# Nanobody variants against archaeal ribosomal protein uS10

The target was the archaeal small ribosomal subunit protein uS10.

Target sequence: MGKAVIKLFSVDIAKLESVCDEIKAIAKKASIDMRGPIPLPTKRLRVPVRKSPCGSGRESYETWEMRVHKRLIDLQVNERALRYIMRIPIPKDVNIEMEILE

Starting nanobody: QVQLVETGGGLVQPGGSLRLSCTASGYIDDDLLANWVRQAPGKGLEWLSGINYAGNLKYYVDSVKGRFTISRDNAKNTLYLQMNSLQPDDTAVYFCARGRELVLSRDDAEYWGQGTQVTVSS

Co-folded model of the target and the binder:
Amino acid sequence: MGKAVIKLFSVDIAKLESVCDEIKAIAKKASIDMRGPIPLPTKRLRVPVRKSPCGSGRESYETWEMRVHKRLIDLQVNERALRYIMRIPIPKDVNIEMEILE
Amino acid sequence: QVQLVETGGGLVQPGGSLRLSCTASGYIDDDLLANWVRQAPGKGLEWLSGINYAGNLKYYVDSVKGRFTISRDNAKNTLYLQMNSLQPDDTAVYFCARGRELVLSRDDAEYWGQGTQVTVSS
Repeated sequence: MGKAVIKLFSVDIAKLESVCDEIKAIAKKASIDMRGPIPLPTKRLRVPVRKSPCGSGRESYETWEMRVHKRLIDLQVNERALRYIMRIPIPKDVNIEMEILE
Repeated sequence: QVQLVETGGGLVQPGGSLRLSCTASGYIDDDLLANWVRQAPGKGLEWLSGINYAGNLKYYVDSVKGRFTISRDNAKNTLYLQMNSLQPDDTAVYFCARGRELVLSRDDAEYWGQGTQVTVSS
């Protein structure tokens, strides 16, 4: 193994940072060199939401702004450390893509 | 008794695309990761990509990142690999595999499919 590049992204910044903290804790326990978490540009989505049919005939619409927060982590990993990282409980709202360099 | 069946392989021109499917018959533990692995002629197994049950944790080897996309549909019990920008050196038998870890060796998976041939040739 050797190196893992981890990209994390979520609309929920609290959960995103919690997962980053868990990865950091694993890296410290395993004495793995870690770079990051590096914040990447936040993606902002604006979606008009007109769905409010809840029981009353009050037509409403509102503009939601969805912010997709992103973090990048570089780890120098071995096979054992990768196994620990894979066992982190990941909230549904947090997405992780990991690139493994041989 | 679990069987994994890959489909979607075939002959494609360089630069082309294919989508592989792997359907499981029977129950597979939700804790198992789903993996795509390939074996080129005369070479060993090469792990390509993995995904957890929820679909929110995805892994790729660097040689396929950006070209291949793993996904799954749990309602259909099906694993997918979208392969774009295929090159002749992507020619191999592609297997799906399920195990508790990334499938880095044959011993890492509890279930294997039979494989589907992908040939990239002009």

All structures and outcomes were computed predictions, and none was confirmed by experiment.

## CDR3 and the target's acidic residues

The first variant carried Leu104Arg in the binder's CDR3 (numbering is sequential along each chain), where leucine had touched target Met1. The mutation seemed to help predicted binding greatly, and this variant became the working design. Arginine formed salt bridges with target Glu79 and Glu102, suggesting that a long, positive side chain suited this acidic site.

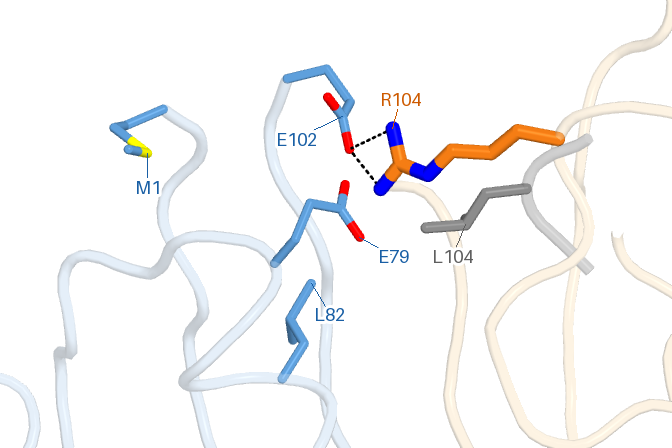
Leu104Arg, with the old side chain gray, the new one orange, and target Met1, Glu79, Leu82 and Glu102 blue. Dashes in these pictures mark polar contacts in a single prediction; only those that persist from model to model count as bonds in the text.

Leu102Tyr/Arg104Ser replaced that arginine and a leucine resting on target Met86. In this binder, the pair sharply reduced predicted binding. No reliable complex was modelled. Loss of the salt bridges was a plausible cause, though the tyrosine's share was unknown.

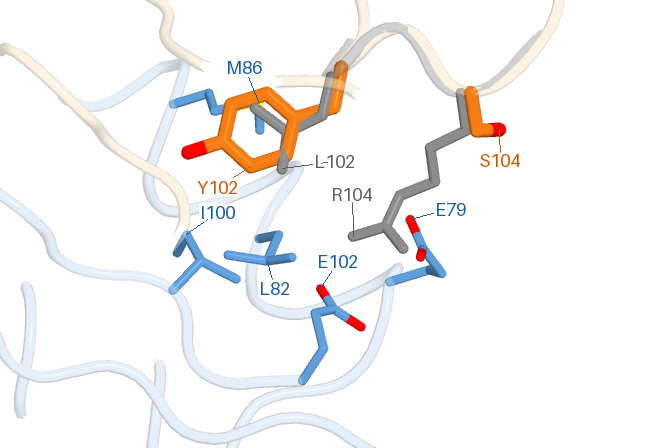
Leu102Tyr/Arg104Ser overlaid on the earlier pose, near target Glu79, Met86 and Glu102.

## CDR2 along the target's loop and strand

Asn56His altered a CDR2 residue that hydrogen-bonded to the backbone of target Pro91, Val94 and Ile96 and lay against Ile90 and Asn95. Modelled binding worsened greatly, and the binder could not be placed with confidence. The ring may have been unable to reproduce asparagine's bonds to the loop.

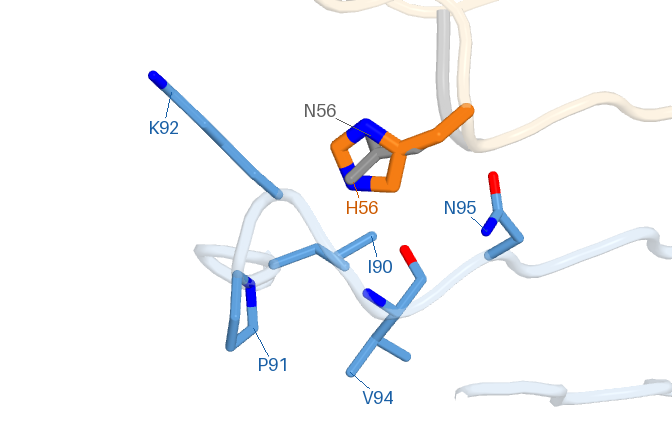
Asn56His overlaid on the earlier pose, near target Pro91, Val94 and Asn95.

Lys58Ile changed a residue whose backbone paired with target strand residues Ile96 and Met98. This variant's predicted binding was far weaker than the working design's, with no dependable pose. Branching close to the backbone might have fitted poorly, but the contacts did not explain the loss.

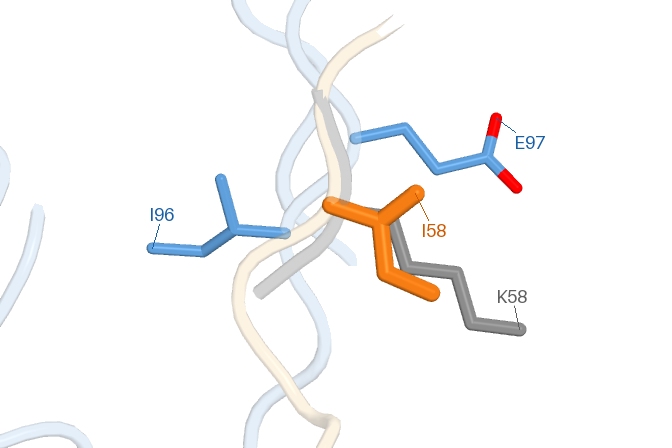
Lys58Ile beside target Ile96 and Glu97.

Asn56Phe replaced the amide bonded to target Pro91 and Val94 with an aromatic ring. It appeared to compromise predicted binding severely and left the pose uncertain, probably because phenylalanine added bulk and offered no side-chain hydrogen bonds.

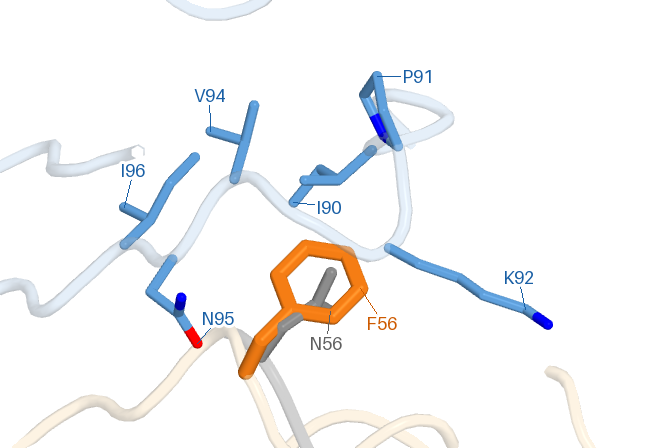
Asn56Phe overlaid on the earlier pose, near target Ile90, Pro91 and Val94.

## Contacts with the target's helix and strand

Arg104Asn put a short, neutral amide in place of the arginine bridging target Glu79 and Glu102. It seemed to hurt computed binding badly, and no convincing complex emerged. Polarity alone was apparently no substitute for charge and reach.

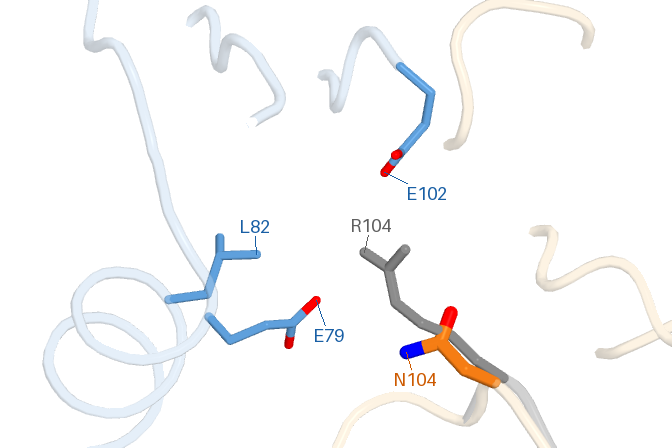
Arg104Asn overlaid on the earlier pose, near target Glu79, Leu82 and Glu102.

Lys58Met removed the charge from the residue paired with target Ile96 and Met98. In this binder, it left predicted binding about the same, and lysine was retained. Both backbone pairings persisted, suggesting that another flexible, unbranched side chain could serve without a charge.

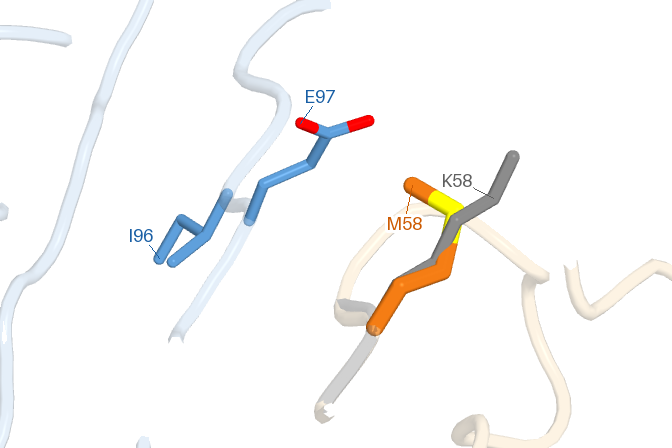
Lys58Met beside target Ile96 and Glu97.

Tyr59Trp/Glu101Asp changed a CDR2 tyrosine lying on target Met86 and Met98, and a CDR3 glutamate that paired with target Arg83 but sat near the like-charged Glu79. The combination improved modelled binding and became the working design.

Binder Trp59 kept both methionine contacts and reached target Ile100, while binder Asp101 formed salt bridges with target Arg83 and Arg87. Binder Leu57 and Leu102 also gained contacts with target Met86 and Leu82, respectively. Fuller packing, reduced repulsion or both could have accounted for the gain.

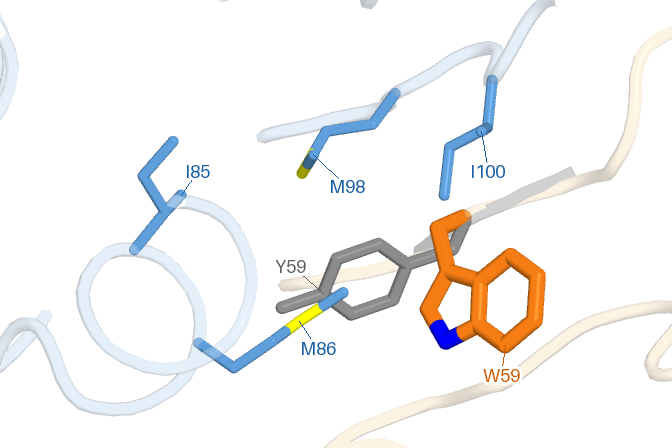
Tyr59Trp among target Ile85, Met86, Met98 and Ile100.

Asn56Pro/Asp101Tyr replaced the asparagine bonded to the target loop and the aspartate paired with target Arg83 and Arg87. Predicted binding was far weaker than that of the working design, and the pose was unresolved. Proline lacks a backbone NH and tyrosine lacks a negative charge, so either could have been responsible.

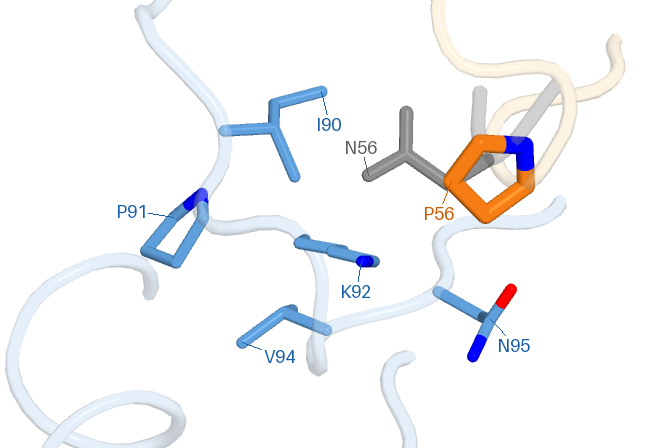
Asn56Pro overlaid on the earlier pose, near target Pro91, Val94 and Asn95.

Trp59Tyr/Arg104Leu reverted the ring covering target Met86, Met98 and Ile100 and the arginine linking target Glu79 and Glu102. The pair appeared to compromise computed binding severely. Tyrosine no longer reached Ile100, and leucine only grazed Glu79. Binder Asn56 and Leu57 also lost contact with target Ile90 and Met86, respectively. The missing salt bridges were a likely contributor.

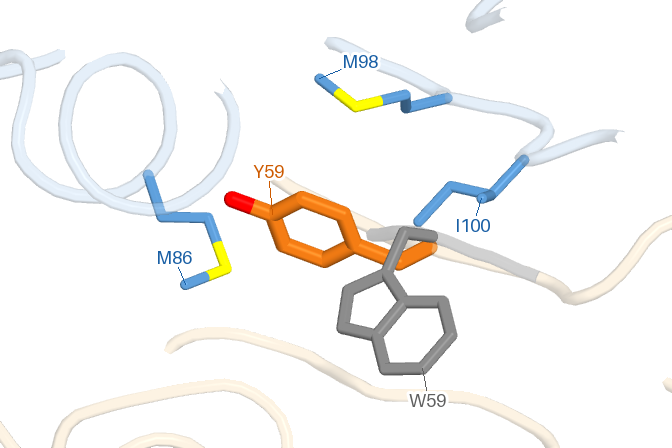
Trp59Tyr against target Met86, Met98 and Ile100.

Arg104Leu alone replaced the partner of target Glu79 and Glu102, leaving binder Trp59 in place. It seemed to hurt predicted binding greatly. Leucine made no lasting target contact, and binder Asn56, Leu57 and Trp59 each lost some packing, although binder Lys58 and Asp101 gained some. Removing the arginine was thus enough for a large loss, probably because its salt bridges anchored CDR3.

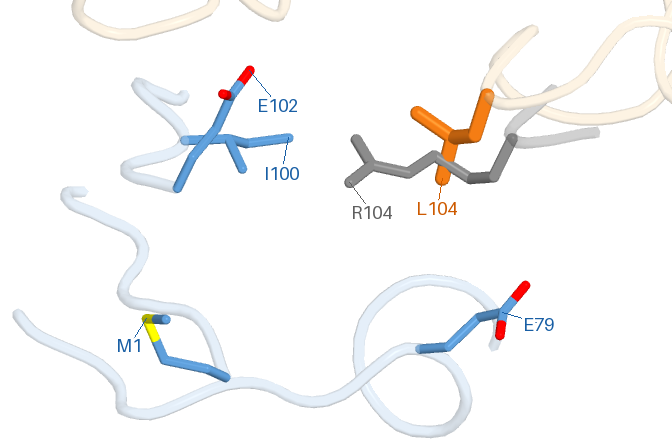
Arg104Leu near target Met1, Glu79, Ile100 and Glu102.

## CDR2 around target Ile90

Asn56Asp swapped the amide bonded to target Pro91 and Val94 for a carboxylate of similar size. In this binder, it sharply reduced predicted binding and yielded no trustworthy pose. Charged aspartate cannot donate side-chain hydrogen bonds to backbone carbonyls, which suggested that asparagine's chemistry mattered beyond its shape.

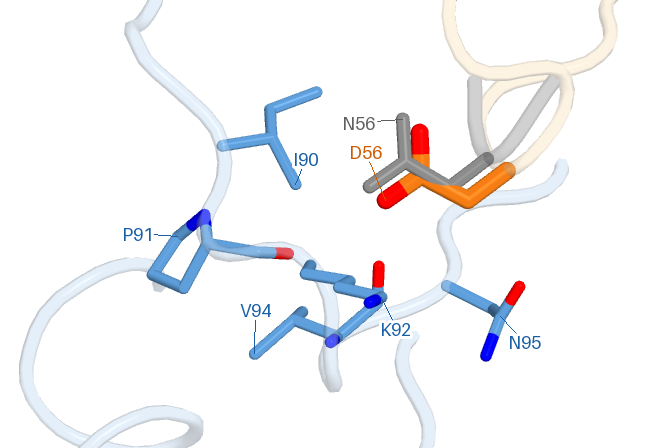
Asn56Asp overlaid on the earlier pose, near target Pro91, Lys92 and Val94.

Asn56Ile introduced a branched hydrocarbon where asparagine had bonded to the same target loop. Modelled binding worsened greatly, with no well-defined complex. A nonpolar side chain presumably left the loop's backbone without a partner.

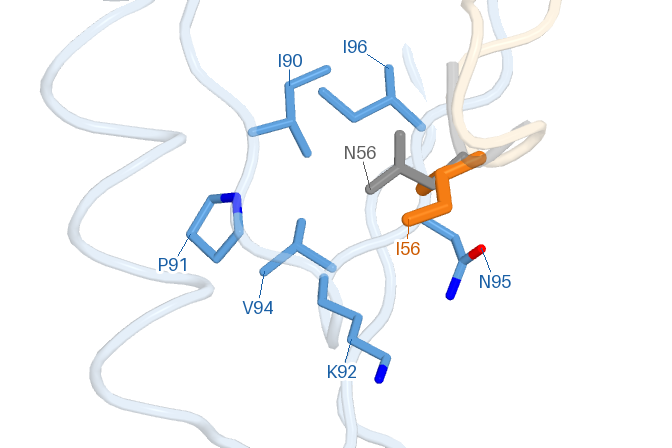
Asn56Ile overlaid on the earlier pose, near target Ile90, Pro91 and Val94.

Leu57Tyr enlarged a side chain nestled against target Met86, Ile90 and Ile96. This variant's predicted binding was far weaker than the working design's. Tyrosine kept those contacts, added target Ile85 and Met98, and hydrogen-bonded to the Ile85 backbone, but binder Leu33 lost its contact with target Met86. The added contacts did not explain the decline, though the ring may have crowded its neighbours.

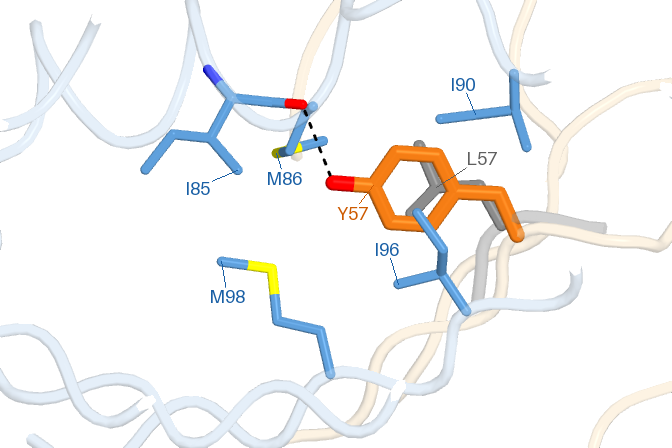
Leu57Tyr among target Ile85, Met86, Ile90, Ile96 and Met98.

Leu57Met/Lys58Ile changed that same leucine and the lysine paired with target Ile96 and Met98. The combination appeared to compromise predicted binding. Both positions kept their contacts, but binder Trp59 and Leu102 lost target Ile100 and Leu82, while binder Tyr60 and Arg100 gained target Glu97 and Arg87, respectively. Isoleucine was a plausible cause given its earlier result, although a methionine effect could not be excluded.

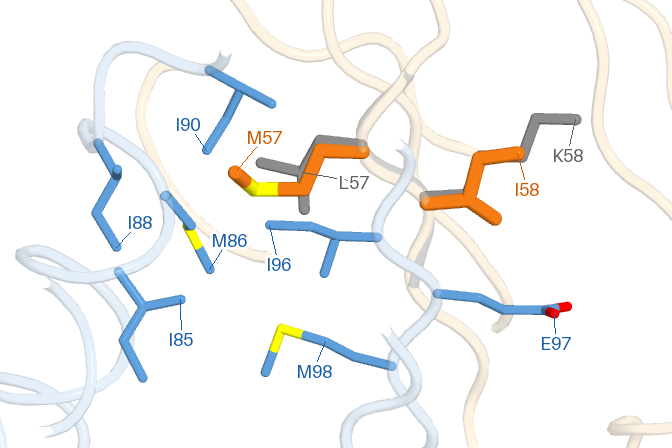
Leu57Met/Lys58Ile near target Met86, Ile90, Ile96, Glu97 and Met98.

## Polar contacts and the methionine patch

Arg104Ser shortened the side chain spanning target Glu79 and Glu102. It seemed to hurt computed binding badly, and the binder's placement became unreliable. Like asparagine and leucine, serine could form no salt bridges, which likely explained their shared outcome.

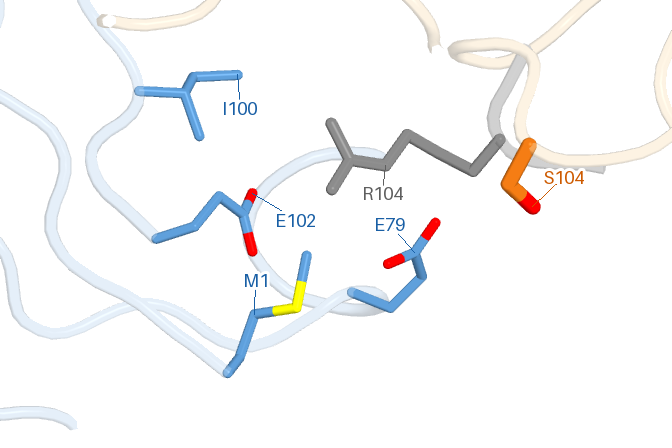
Arg104Ser overlaid on the earlier pose, near target Glu79 and Glu102.

Asn56Tyr placed a phenol ring where the amide had engaged target Pro91 and Val94. In this binder, it greatly reduced predicted binding, and no credible pose resulted. Tyrosine can donate a hydrogen bond, but its hydroxyl probably lay too far out to replace the amide.

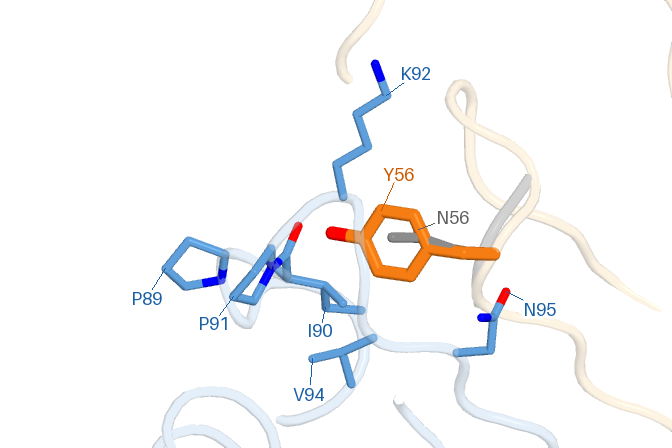
Asn56Tyr overlaid on the earlier pose, near target Pro89, Pro91 and Val94.

Trp59Phe trimmed the ring that covered target Met86, Met98 and Ile100. It improved modelled binding and was carried forward. Phenylalanine kept all three contacts. Binder Asp101 gained packing against target Met86 but lost its salt bridge to Arg83, and binder Leu102 lost target Leu82. A compact, wholly nonpolar ring may have suited this hydrophobic patch better, though the contacts alone did not settle why.

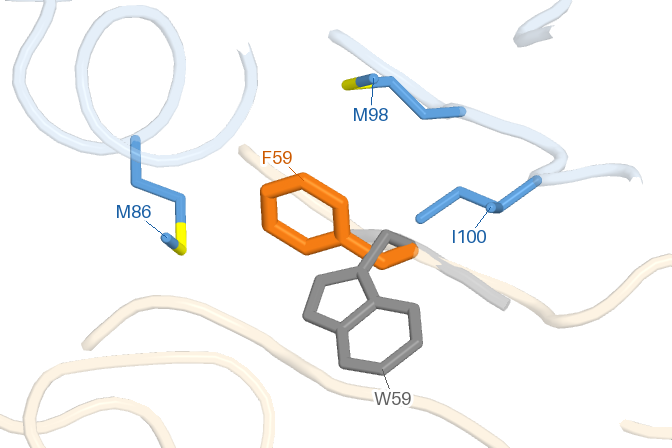
Trp59Phe against target Met86, Met98 and Ile100.

## The whole interface

The best design carried Tyr59Phe/Glu101Asp/Leu104Arg. Its interface was confidently modelled, and its predicted binding was far stronger than that of the starting nanobody.

Final sequence: QVQLVETGGGLVQPGGSLRLSCTASGYIDDDLLANWVRQAPGKGLEWLSGINYAGNLKFYVDSVKGRFTISRDNAKNTLYLQMNSLQPDDTAVYFCARGRDLVRSRDDAEYWGQGTQVTVSS

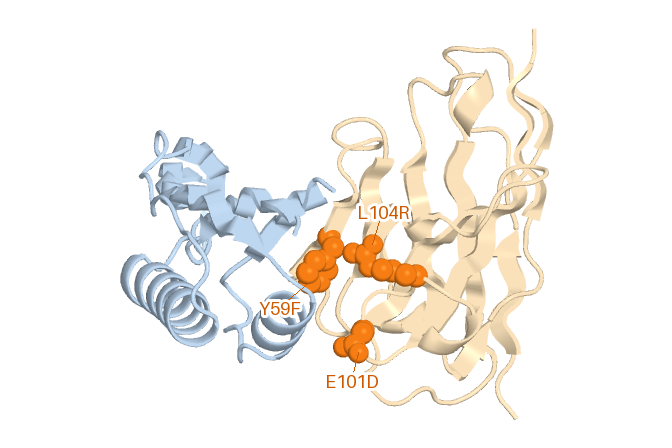
The final complex, with the target pale blue, the binder pale orange, and the side chains of Tyr59Phe/Glu101Asp/Leu104Arg as orange spheres.

The predictions favored a binder whose backbone at positions 56, 58, 60 and 62 paired with the target strand from Ile96 to Ile100. Along that stretch they preferred asparagine at 56 to hydrogen-bond to the target loop, leucine at 57 against target Ile90 and Ile96, unbranched lysine or methionine at 58, and phenylalanine at 59 over target Met86, Met98 and Ile100. In CDR3 they favored arginine at 104 between target Glu79 and Glu102. Aspartate at 101 complemented target Arg87, though its benefit was never isolated. The changes to avoid, by these predictions, were replacing binder Asn56, putting a bulky ring at 57 or isoleucine at 58, and removing the positive charge at 104.